# Minibinder variants against the ribosomal silencing factor RsfS

The target was RsfS from Bacteroidota, a protein that keeps the bacterial ribosomal subunits from joining.

Target sequence: MEKTEKLVDTIIKGVQEKKGEEIVVINLTEIEGAIAKYFVICQGNSPTQVEAIASSIGDIVRESLHEKPIHVAGLGNNQWVAIDFSDVLVHVFLPETRTYYNLEMLWEDAKLTKIPNLD

Starting sequence of the 90-residue minibinder: MSPREILEKKGSENAPEFLEVEDKFLEYVRENAKDFANEEVRAEARRLYVELIGKIVAVREEFADSEEVPEAFAEMFKELVRKLRAEVAQ

Predicted starting complex, target first:
């Protein structure tokens, strides 16, 4: 498994650990103008849960892969947290904010994989 | 009134910062679109993109009871993504 795909899988585990939902992986590797190789998009149902998800992702990636994010935006406010891991850009949204910006539509020509929610 | 005009005239203290970062992003992309396969170029574009998200979130919180200003930010951000893709595809 390539390092980038292992990073994506690790991020997904971090999202699931804090019960993040509606996980979508966008494969941008064949898209000109893409700023990363993958997006991972997910949501939490409250600002507290969004922050918990973002922290979980940072923790599990550090523990499992010894990597740190290069840049994080949106912490504190927690309506949209972006976490830059270089090859992978993670988006943790509140549901209303996710619908409003609709990133999936902006990149609709890319391969999109939906990860089922855990019950 | 265009989304940019809305932000310039009715935006909060965060509008100038967002517009500054957006202008830097567009200038950078236009100057470097031919080299966009280069990892350093993409990394800088990504840094600016993430910074814009931070500015958007700050504005959204301030205007929670209004749609006009947050909608202008959202439309400018979406158009920015379209412009990036168009510039690189040329």
């Amino acid at each position: 498994m390539e390092k980038t795909e292992k990073l994506v899988d690790t991020i997904i585990k971090g999202v699931q650990e804090k019960k993040g939902e509606e996980i979508v992986v966008i494969n941008l590797t064949e898209i000109e103008g893409a700023i990363a190789k993958y997006f991972v998009i997910c949501q939490g149902n409250s600002p507290t849960q969004v922050e918990a998800i973002a922290s979980s992702i940072g923790d599990i990636v550090r523990e499992s892969l010894h990597e740190k994010p290069i840049h994080v935006a949106g912490l504190g406010n927690n309506q949209w947290v972006a976490i830059d891991f270089s090859d992978v850009l993670v988006h943790v949204f509140l549901p209303e904010t996710r619908t409003y910006y609709n990133l999936e539509m902006l990149w609709e020509d890319a391969k999109l994989t939906k990860i089922p929610n855990l019950d | 009134m265009s989304p940019r005009e809305i932000l310039e005239k009715k935006g909060s203290e965060n509008a100038p910062e967002f517009l500054e970062v957006e202008d830097k992003f567009l200038e950078y992309v236009r100057e470097n679109a031919k080299d966009f396969a280069n990892e350093e170029v993409r990394a800088e574009a990504r840094r600016l993109y993430v910074e814009l998200i931070g500015k958007i979130v700050a504005v959204r919180e301030e205007f929670a009871d209004s749609e006009e200003v947050p909608e202008a930010f959202a439309e400018m951000f979406k158009e920015l993504v379209r412009k990036l893709r168009a510039e690189v595809a040329q």

The site on RsfS covered a strand surface (His71, Trp80, Ala82, Asp84, Leu89), a helical stretch (Glu96, Tyr100, Tyr101, Leu106, Trp107) and nearby loops. The binder faced it mainly with helices 3 and 4. All structures and binding changes were computed, not measured. Each mutant was built on and compared with the baseline, the best design up to that point, and all mutations were in the binder.

## 1. Positions 61 and 71

When it came to leucine in place of Glu61 and tryptophan in place of Glu71, predicted binding stayed about where it was. Glu61 on helix 3 had hydrogen-bonded to target Asn77, and Glu71 on helix 4 had rested against target Tyr100. Their replacements only grazed the target, while the backbone of binder Val57 picked up a bond to Asn77. Neither glutamate seemed essential, and the baseline stood.

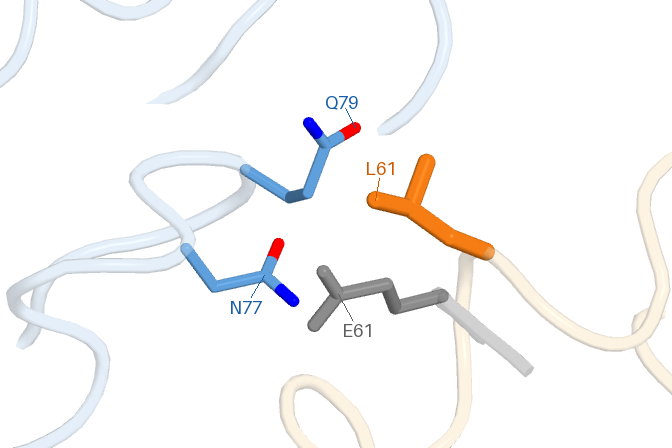
Leucine (orange) in place of Glu61 (gray), with target Asn77 and Gln79 (blue). Each close-up shows one of several predicted models, with close polar atoms joined by dashes; the text counts only contacts that most of the models share.

## 2. Positions 46 and 74

The mutant with threonine in place of Arg46 and arginine in place of Ala74 lost much of its predicted affinity. From helix 3, Arg46 had formed a salt bridge with target Asp84 and hydrogen bonds to the target backbone at Ile35 and Ser86. Threonine hydrogen-bonded to Asp84 but lacked the charge and those backbone bonds. Arg74 retained alanine's contacts with target Tyr100 and Tyr101, making position 46 the likelier cause.

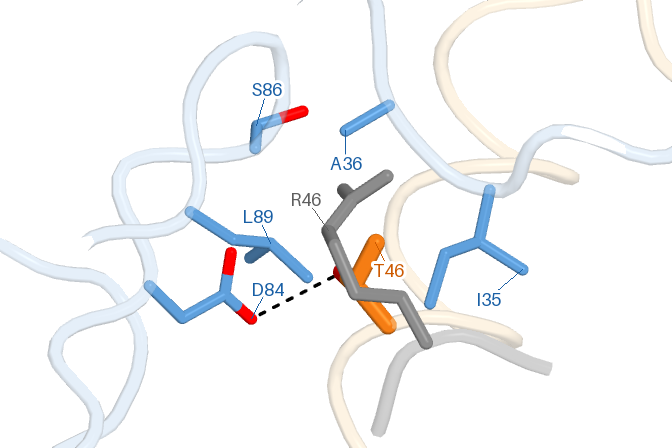
Threonine in place of Arg46, with target Ile35, Asp84 and Ser86.

## 3. Positions 47 and 50

With asparagine in place of Arg47 and alanine in place of Val50, affinity was expected to decrease sharply. Position 47 only brushed target His71 before and after. Val50 on helix 3 had lain against target His71 and Leu89, whereas alanine reached only His71. Poorer nonpolar coverage of the strands was a plausible cause, though neither mutation was tested alone.

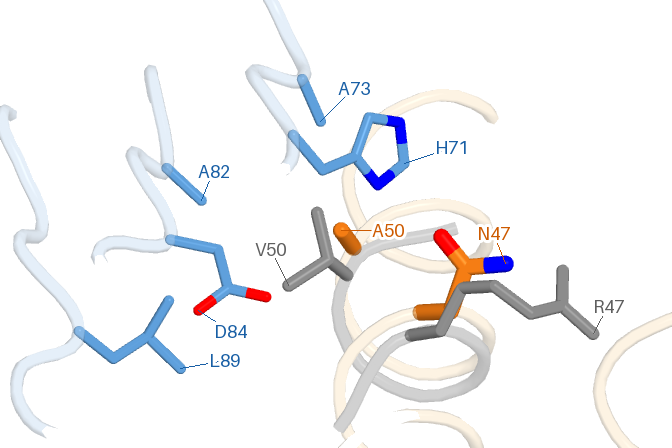
Alanine in place of Val50 and asparagine in place of Arg47, with target His71 and Leu89.

## 4. Positions 53 and 77

Modelled binding strength with lysine in place of Ile53 and isoleucine in place of Phe77 seemed far lower than for the baseline. Ile53 on helix 3 had covered target Trp80 and Ala82, and Phe77 on helix 4 had met target Trp80 and Tyr101. The mutant could not be placed reliably on RsfS, so its contacts were unknown. Adding a charge and removing a ring probably suited this hydrophobic patch poorly.

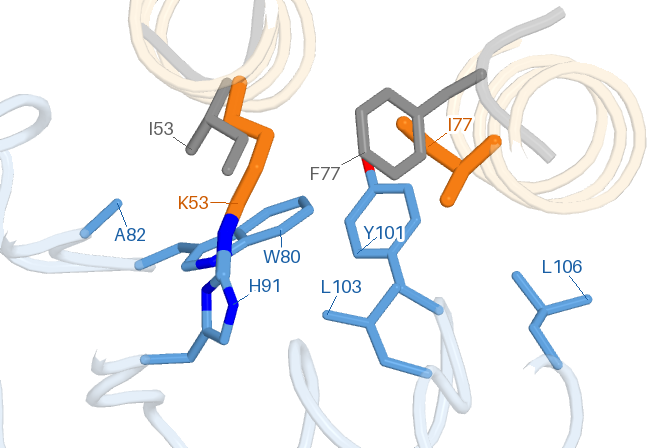
Lysine in place of Ile53 and isoleucine in place of Phe77, with target Trp80, Ala82 and Tyr101.

## 5. Positions 77 and 88

Following the introduction of tyrosine in place of Phe77 and leucine in place of Val88, the binder was predicted to bind less tightly. Tyr77 kept the old ring's partners and added target Leu103 and Leu106. Farther along helix 4, Leu88 held target Gly33 but lost Glu32. Burying the tyrosine hydroxyl may have cost more than the added contacts returned, although the leucine could also have contributed.

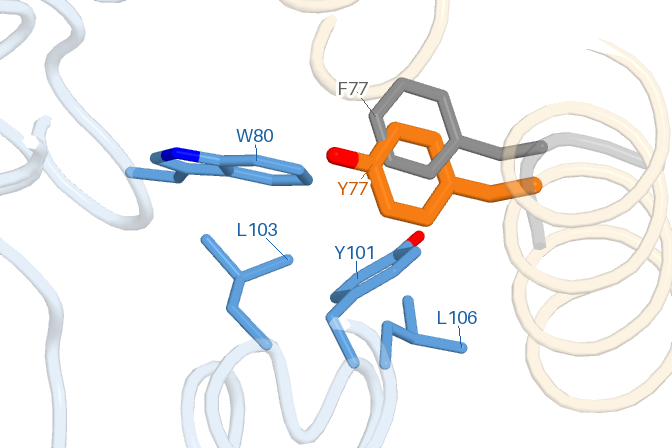
Tyrosine in place of Phe77, with target Trp80, Tyr101, Leu103 and Leu106.

## 6. Position 46

Under a single mutation, histidine in place of Arg46, computed affinity went down steeply. Histidine hydrogen-bonded to target Asp84 and the Ile35 backbone, but the salt bridge and the bond to the target's Ser86 backbone disappeared. This mutant isolated position 46 and suggested that a shorter, mostly neutral side chain could not match arginine's reach and charge.

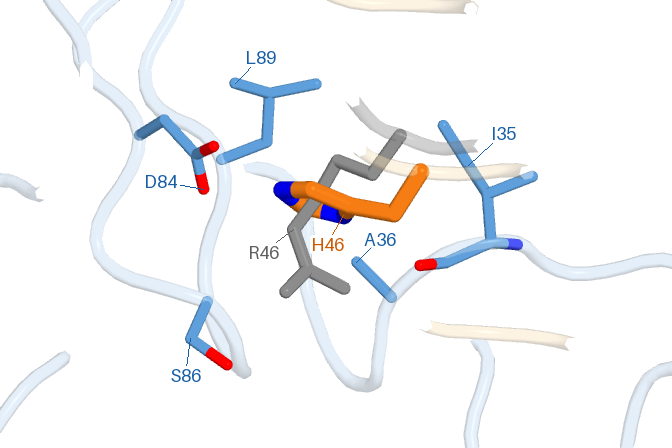
Histidine in place of Arg46, with target Ile35, Asp84 and Ser86.

## 7. Positions 77 and 89

As for valine in place of Phe77 and arginine in place of Ala89, predicted binding got worse. Valine gave up the ring's packing against target Trp80 and only skimmed Tyr101 and Leu106. Binder position 89, at the end of helix 4, hardly met target Glu32 in either form, so the missing aromatic bulk probably mattered more.

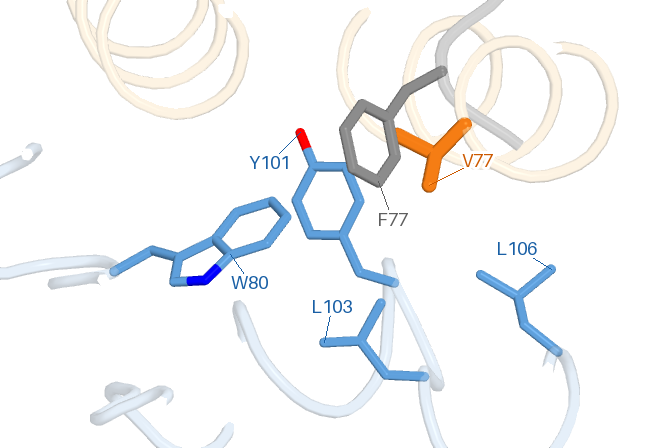
Valine in place of Phe77, with target Trp80, Tyr101 and Leu106.

## 8. Positions 49 and 85

The mutant with phenylalanine in place of Tyr49 and lysine in place of Arg85 roughly kept its predicted affinity. Phe49 on helix 3 still covered target Ile35 and Leu89 and also reached Trp107, suggesting that the hydroxyl was dispensable. Lys85 on helix 4 lost arginine's contact with Trp107 but preserved the salt bridge to target Asp109 and the bond to the Leu106 backbone. Neither mutation was carried forward.

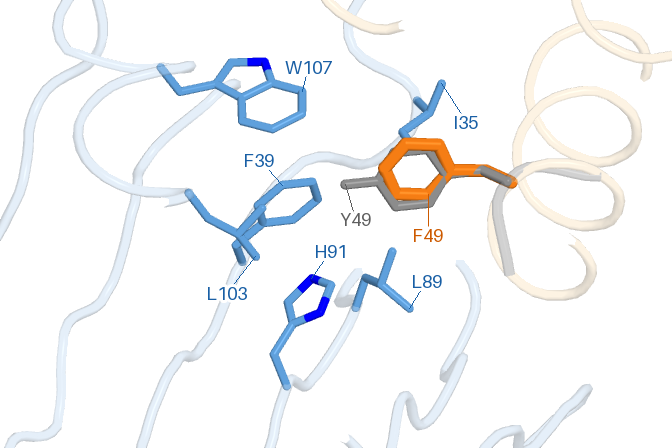
Phenylalanine in place of Tyr49, with target Ile35, Leu89 and Trp107.

## 9. Positions 49 and 70

In the case of lysine in place of Tyr49 and phenylalanine in place of Pro70, affinity was expected to decrease greatly. Lys49 stayed against target Ile35 but lost Leu89, as did binder Val50. Phe70 on helix 4 settled against target Glu96 and Tyr100, where proline had made little contact. The likelier problem was a charge replacing a ring over nonpolar target residues.

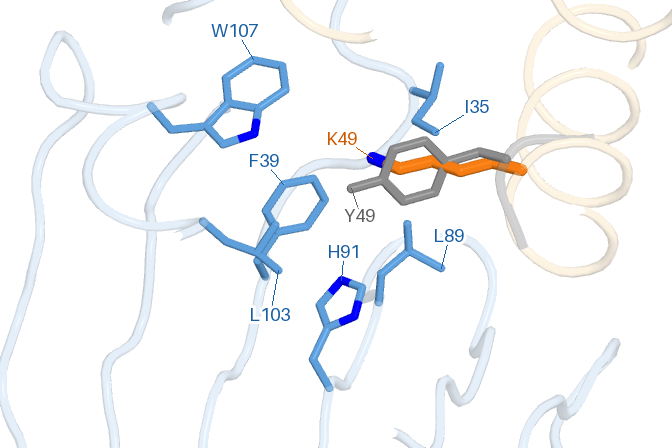
Lysine in place of Tyr49, with target Ile35 and Leu89.

## 10. Position 71

Computed binding strength with leucine in place of Glu71 seemed about level with the baseline. Leucine leaned on target Tyr100 as glutamate had, so this contact apparently did not depend on charge. The mutation was not kept.

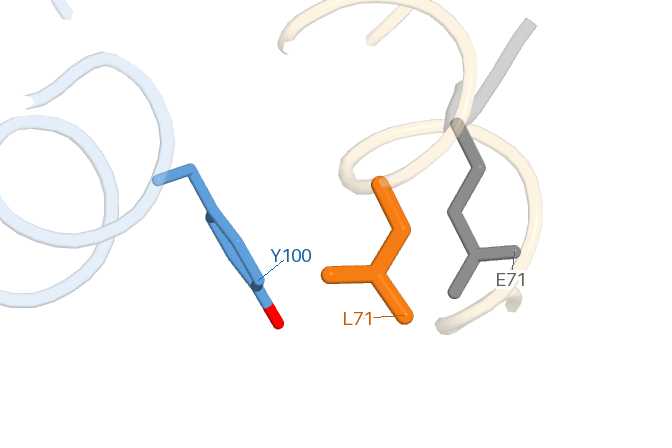
Leucine in place of Glu71, with target Tyr100.

## 11. Position 72

Following a mutation that put glutamate in place of Ala72, the binder was predicted to bind about as tightly as the baseline. This helix 4 position had no consistent contact with RsfS in either form, which probably explained its tolerance of a charge. The baseline remained the starting design.

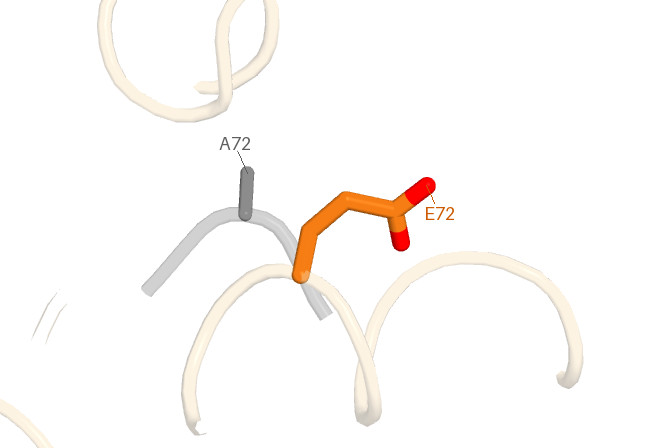
Glutamate in place of Ala72, with no target residue near enough to draw.

## 12. Positions 36 and 53

With asparagine in place of Phe36 and glutamate in place of Ile53, modelled affinity went far down. Position 36, in a binder loop, kept its contact with target Gly33. Glu53 still met target Trp80 but no longer Ala82. As in mutant 4, a charge on this hydrophobic patch looked costly, although a second mutation accompanied it both times.

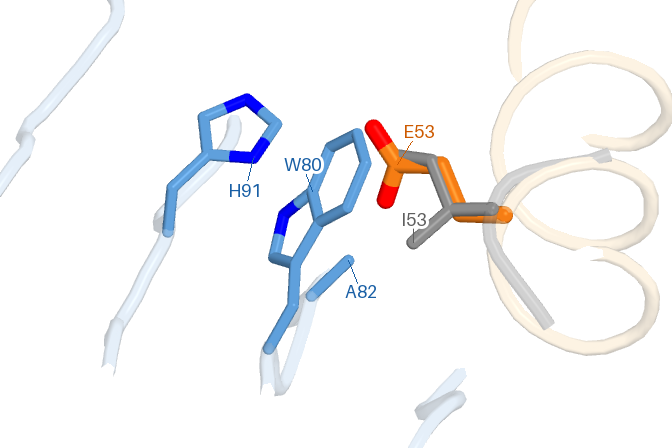
Glutamate in place of Ile53, with target Trp80, Ala82 and His91.

## 13. Positions 46 and 71

When it came to asparagine in place of Arg46 and phenylalanine in place of Glu71, predicted binding got much worse. Asn46 hydrogen-bonded to target Asp84 and the Ser86 backbone but lost the salt bridge and its hold on Ile35. Phe71 only grazed target Tyr100. Since position 71 had tolerated other large nonpolar residues, the missing arginine was the probable cause.

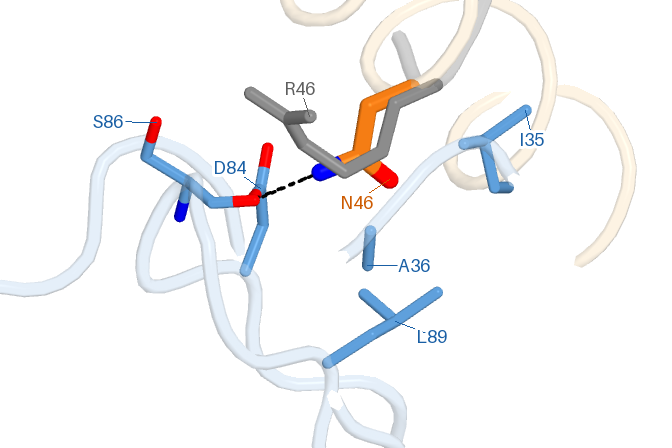
Asparagine in place of Arg46, with target Ile35, Asp84 and Ser86.

## 14. Positions 46 and 57

The mutant with threonine in place of Arg46 and leucine in place of Val57 lost predicted affinity. Threonine bonded to the backbone of target Ile35 but again offered Asp84 no opposite charge. Leu57 on helix 3 kept target Trp80 and lost Asn77. The drop was smaller than in mutant 2, which shared the threonine, and the contacts did not show why.

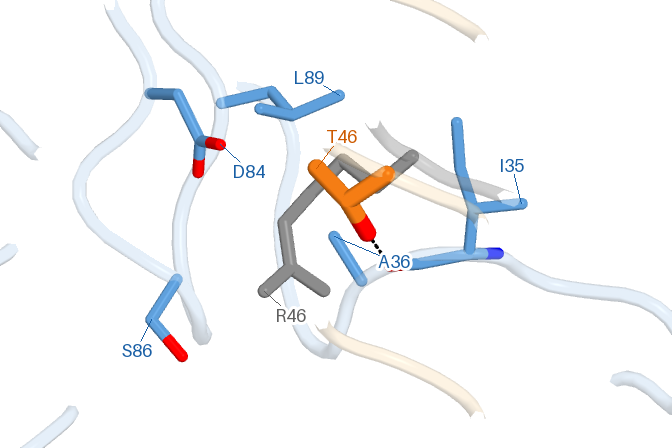
Threonine in place of Arg46, with target Ile35, Asp84 and Leu89.

## 15. Position 60

With asparagine in place of Arg60, affinity was expected to increase. Arg60 on helix 3 had only brushed target Gln79, and asparagine made similarly faint contact with Gln79 and Tyr101. Binder Lys78 also stopped packing against target Tyr101. These contacts did not explain the gain. The mutant became the new baseline.

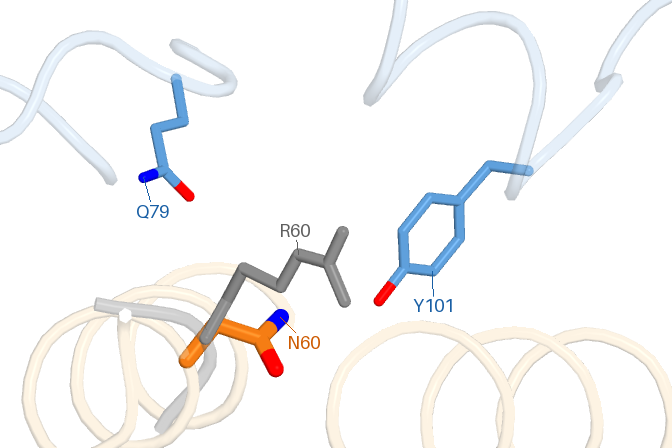
Asparagine in place of Arg60, with target Gln79 and Tyr101.

## 16. Positions 46 and 84

Predicted binding strength with alanine in place of Arg46 and isoleucine in place of Leu84 seemed lower than for the new baseline. Alanine made none of arginine's polar bonds and scarcely reached target Ile35 and Asp84. Binder Arg42 came against Ile35, apparently without making up the loss. Binder Leu84 on helix 4 had only faint contacts to give up, which again pointed to position 46.

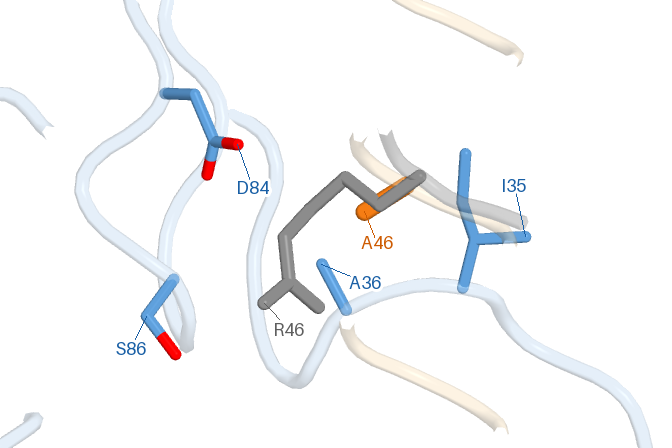
Alanine in place of Arg46, with target Ile35, Asp84 and Ser86.

## 17. Positions 70 and 73

Following the introduction of lysine in place of Pro70 and leucine in place of Phe73, the binder was predicted to bind more tightly. Lys70 kept the contact that proline made with target Tyr100 in this baseline and added a salt bridge to target Glu96. Position 73, also on helix 4, stayed at the fringe of target Tyr101, while binder Ile56 gained packing against target Trp80 and Tyr101. The charge pair was a plausible contributor, but neither mutation was isolated. Both were carried forward.

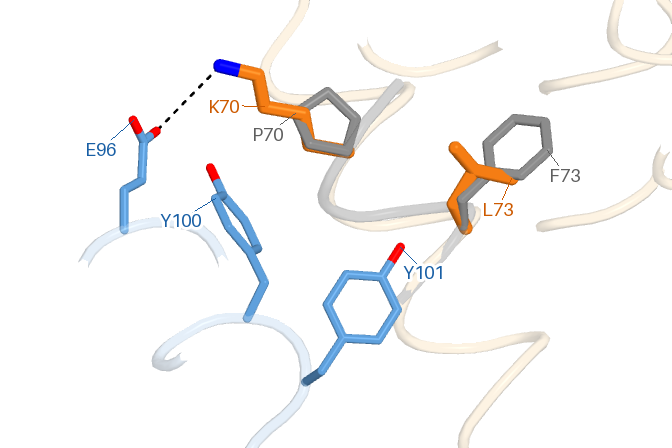
Lysine in place of Pro70 and leucine in place of Phe73, with target Glu96, Tyr100 and Tyr101.

## 18. Positions 50 and 78

Under the pairing of serine in place of Val50 and serine in place of Lys78, computed affinity went down. Val50 had rested on target Leu89. Lys78 on helix 4 had bonded to the backbone of target Tyr100 and lain along Tyr101 and Leu106. Both serines made only glancing contact, probably being too short and polar for these surfaces, and either could have caused the loss.

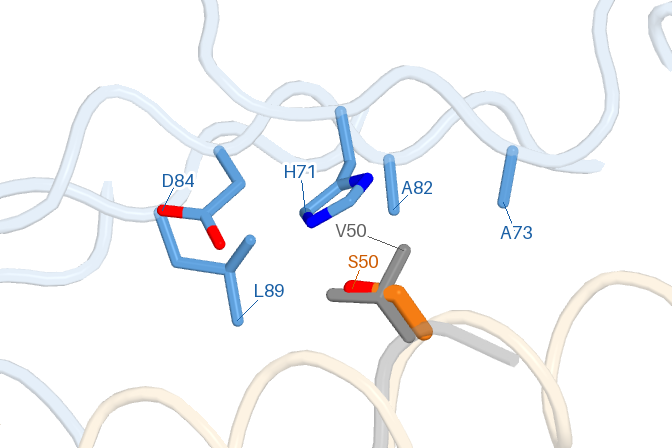
Serine in place of Val50, with target Ala73 and Leu89.

## 19. Positions 16 and 60

As for phenylalanine in place of Pro16 and arginine in place of Asn60, predicted binding got better. Position 16 on helix 2 had no consistent target contact before or after. Asn60 had only skimmed target Tyr101, whereas the restored arginine hydrogen-bonded to target Gln79 and Thr97 and formed a salt bridge with Glu96.

Arginine had made none of these bonds in the starting design and had been bettered by asparagine in mutant 15. Its value may therefore have depended on the mutations at positions 70 and 73, or Phe16 may have acted indirectly. Both new mutations were kept.

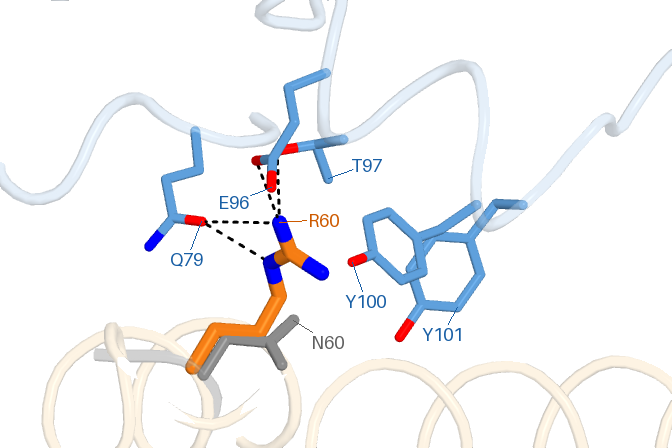
Arginine in place of Asn60, with target Gln79, Glu96 and Thr97.

## The resulting design

Mutant 19 was the best overall, with predicted binding far better than the start's. It differed from the start by phenylalanine in place of Pro16, lysine in place of Pro70 and leucine in place of Phe73, and its interface was modelled with confidence.

Final sequence: MSPREILEKKGSENAFEFLEVEDKFLEYVRENAKDFANEEVRAEARRLYVELIGKIVAVREEFADSEEVKEALAEMFKELVRKLRAEVAQ

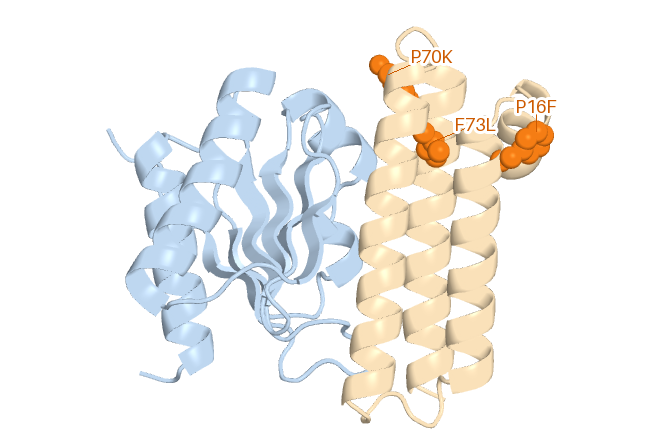
The whole final complex, with the target pale blue, the binder pale orange and the side chains that differ from the start as orange spheres.

## What the predictions favored against RsfS

The clearest preference was for arginine at binder position 46, where it could pair with target Asp84 and bond to the neighboring loops. Every mutant with threonine, histidine, asparagine or alanine there fared worse, even when some hydrogen bonds survived.

In the middle of the interface, paired mutations suggested a need for well-fitted hydrophobic side chains. The predictions favored tyrosine or phenylalanine at binder position 49 over target Ile35 and Leu89, valine at 50 near target His71, isoleucine at 53 over target Trp80 and Ala82, and phenylalanine at 77 against target Trp80 and Tyr101.

Around this center, they favored long, positive side chains: binder Lys70 and, in the final setting, Arg60 near target Glu96, binder Lys78 along the target's helical stretch, and arginine or lysine at binder position 85 beside target Asp109. Binder positions 61, 71 and 72 tolerated the changes tried. The predictions argued against replacing the binder's Arg46, placing a charge at 49 or 53, shrinking 50 or 78, and putting a smaller or more polar side chain at 77.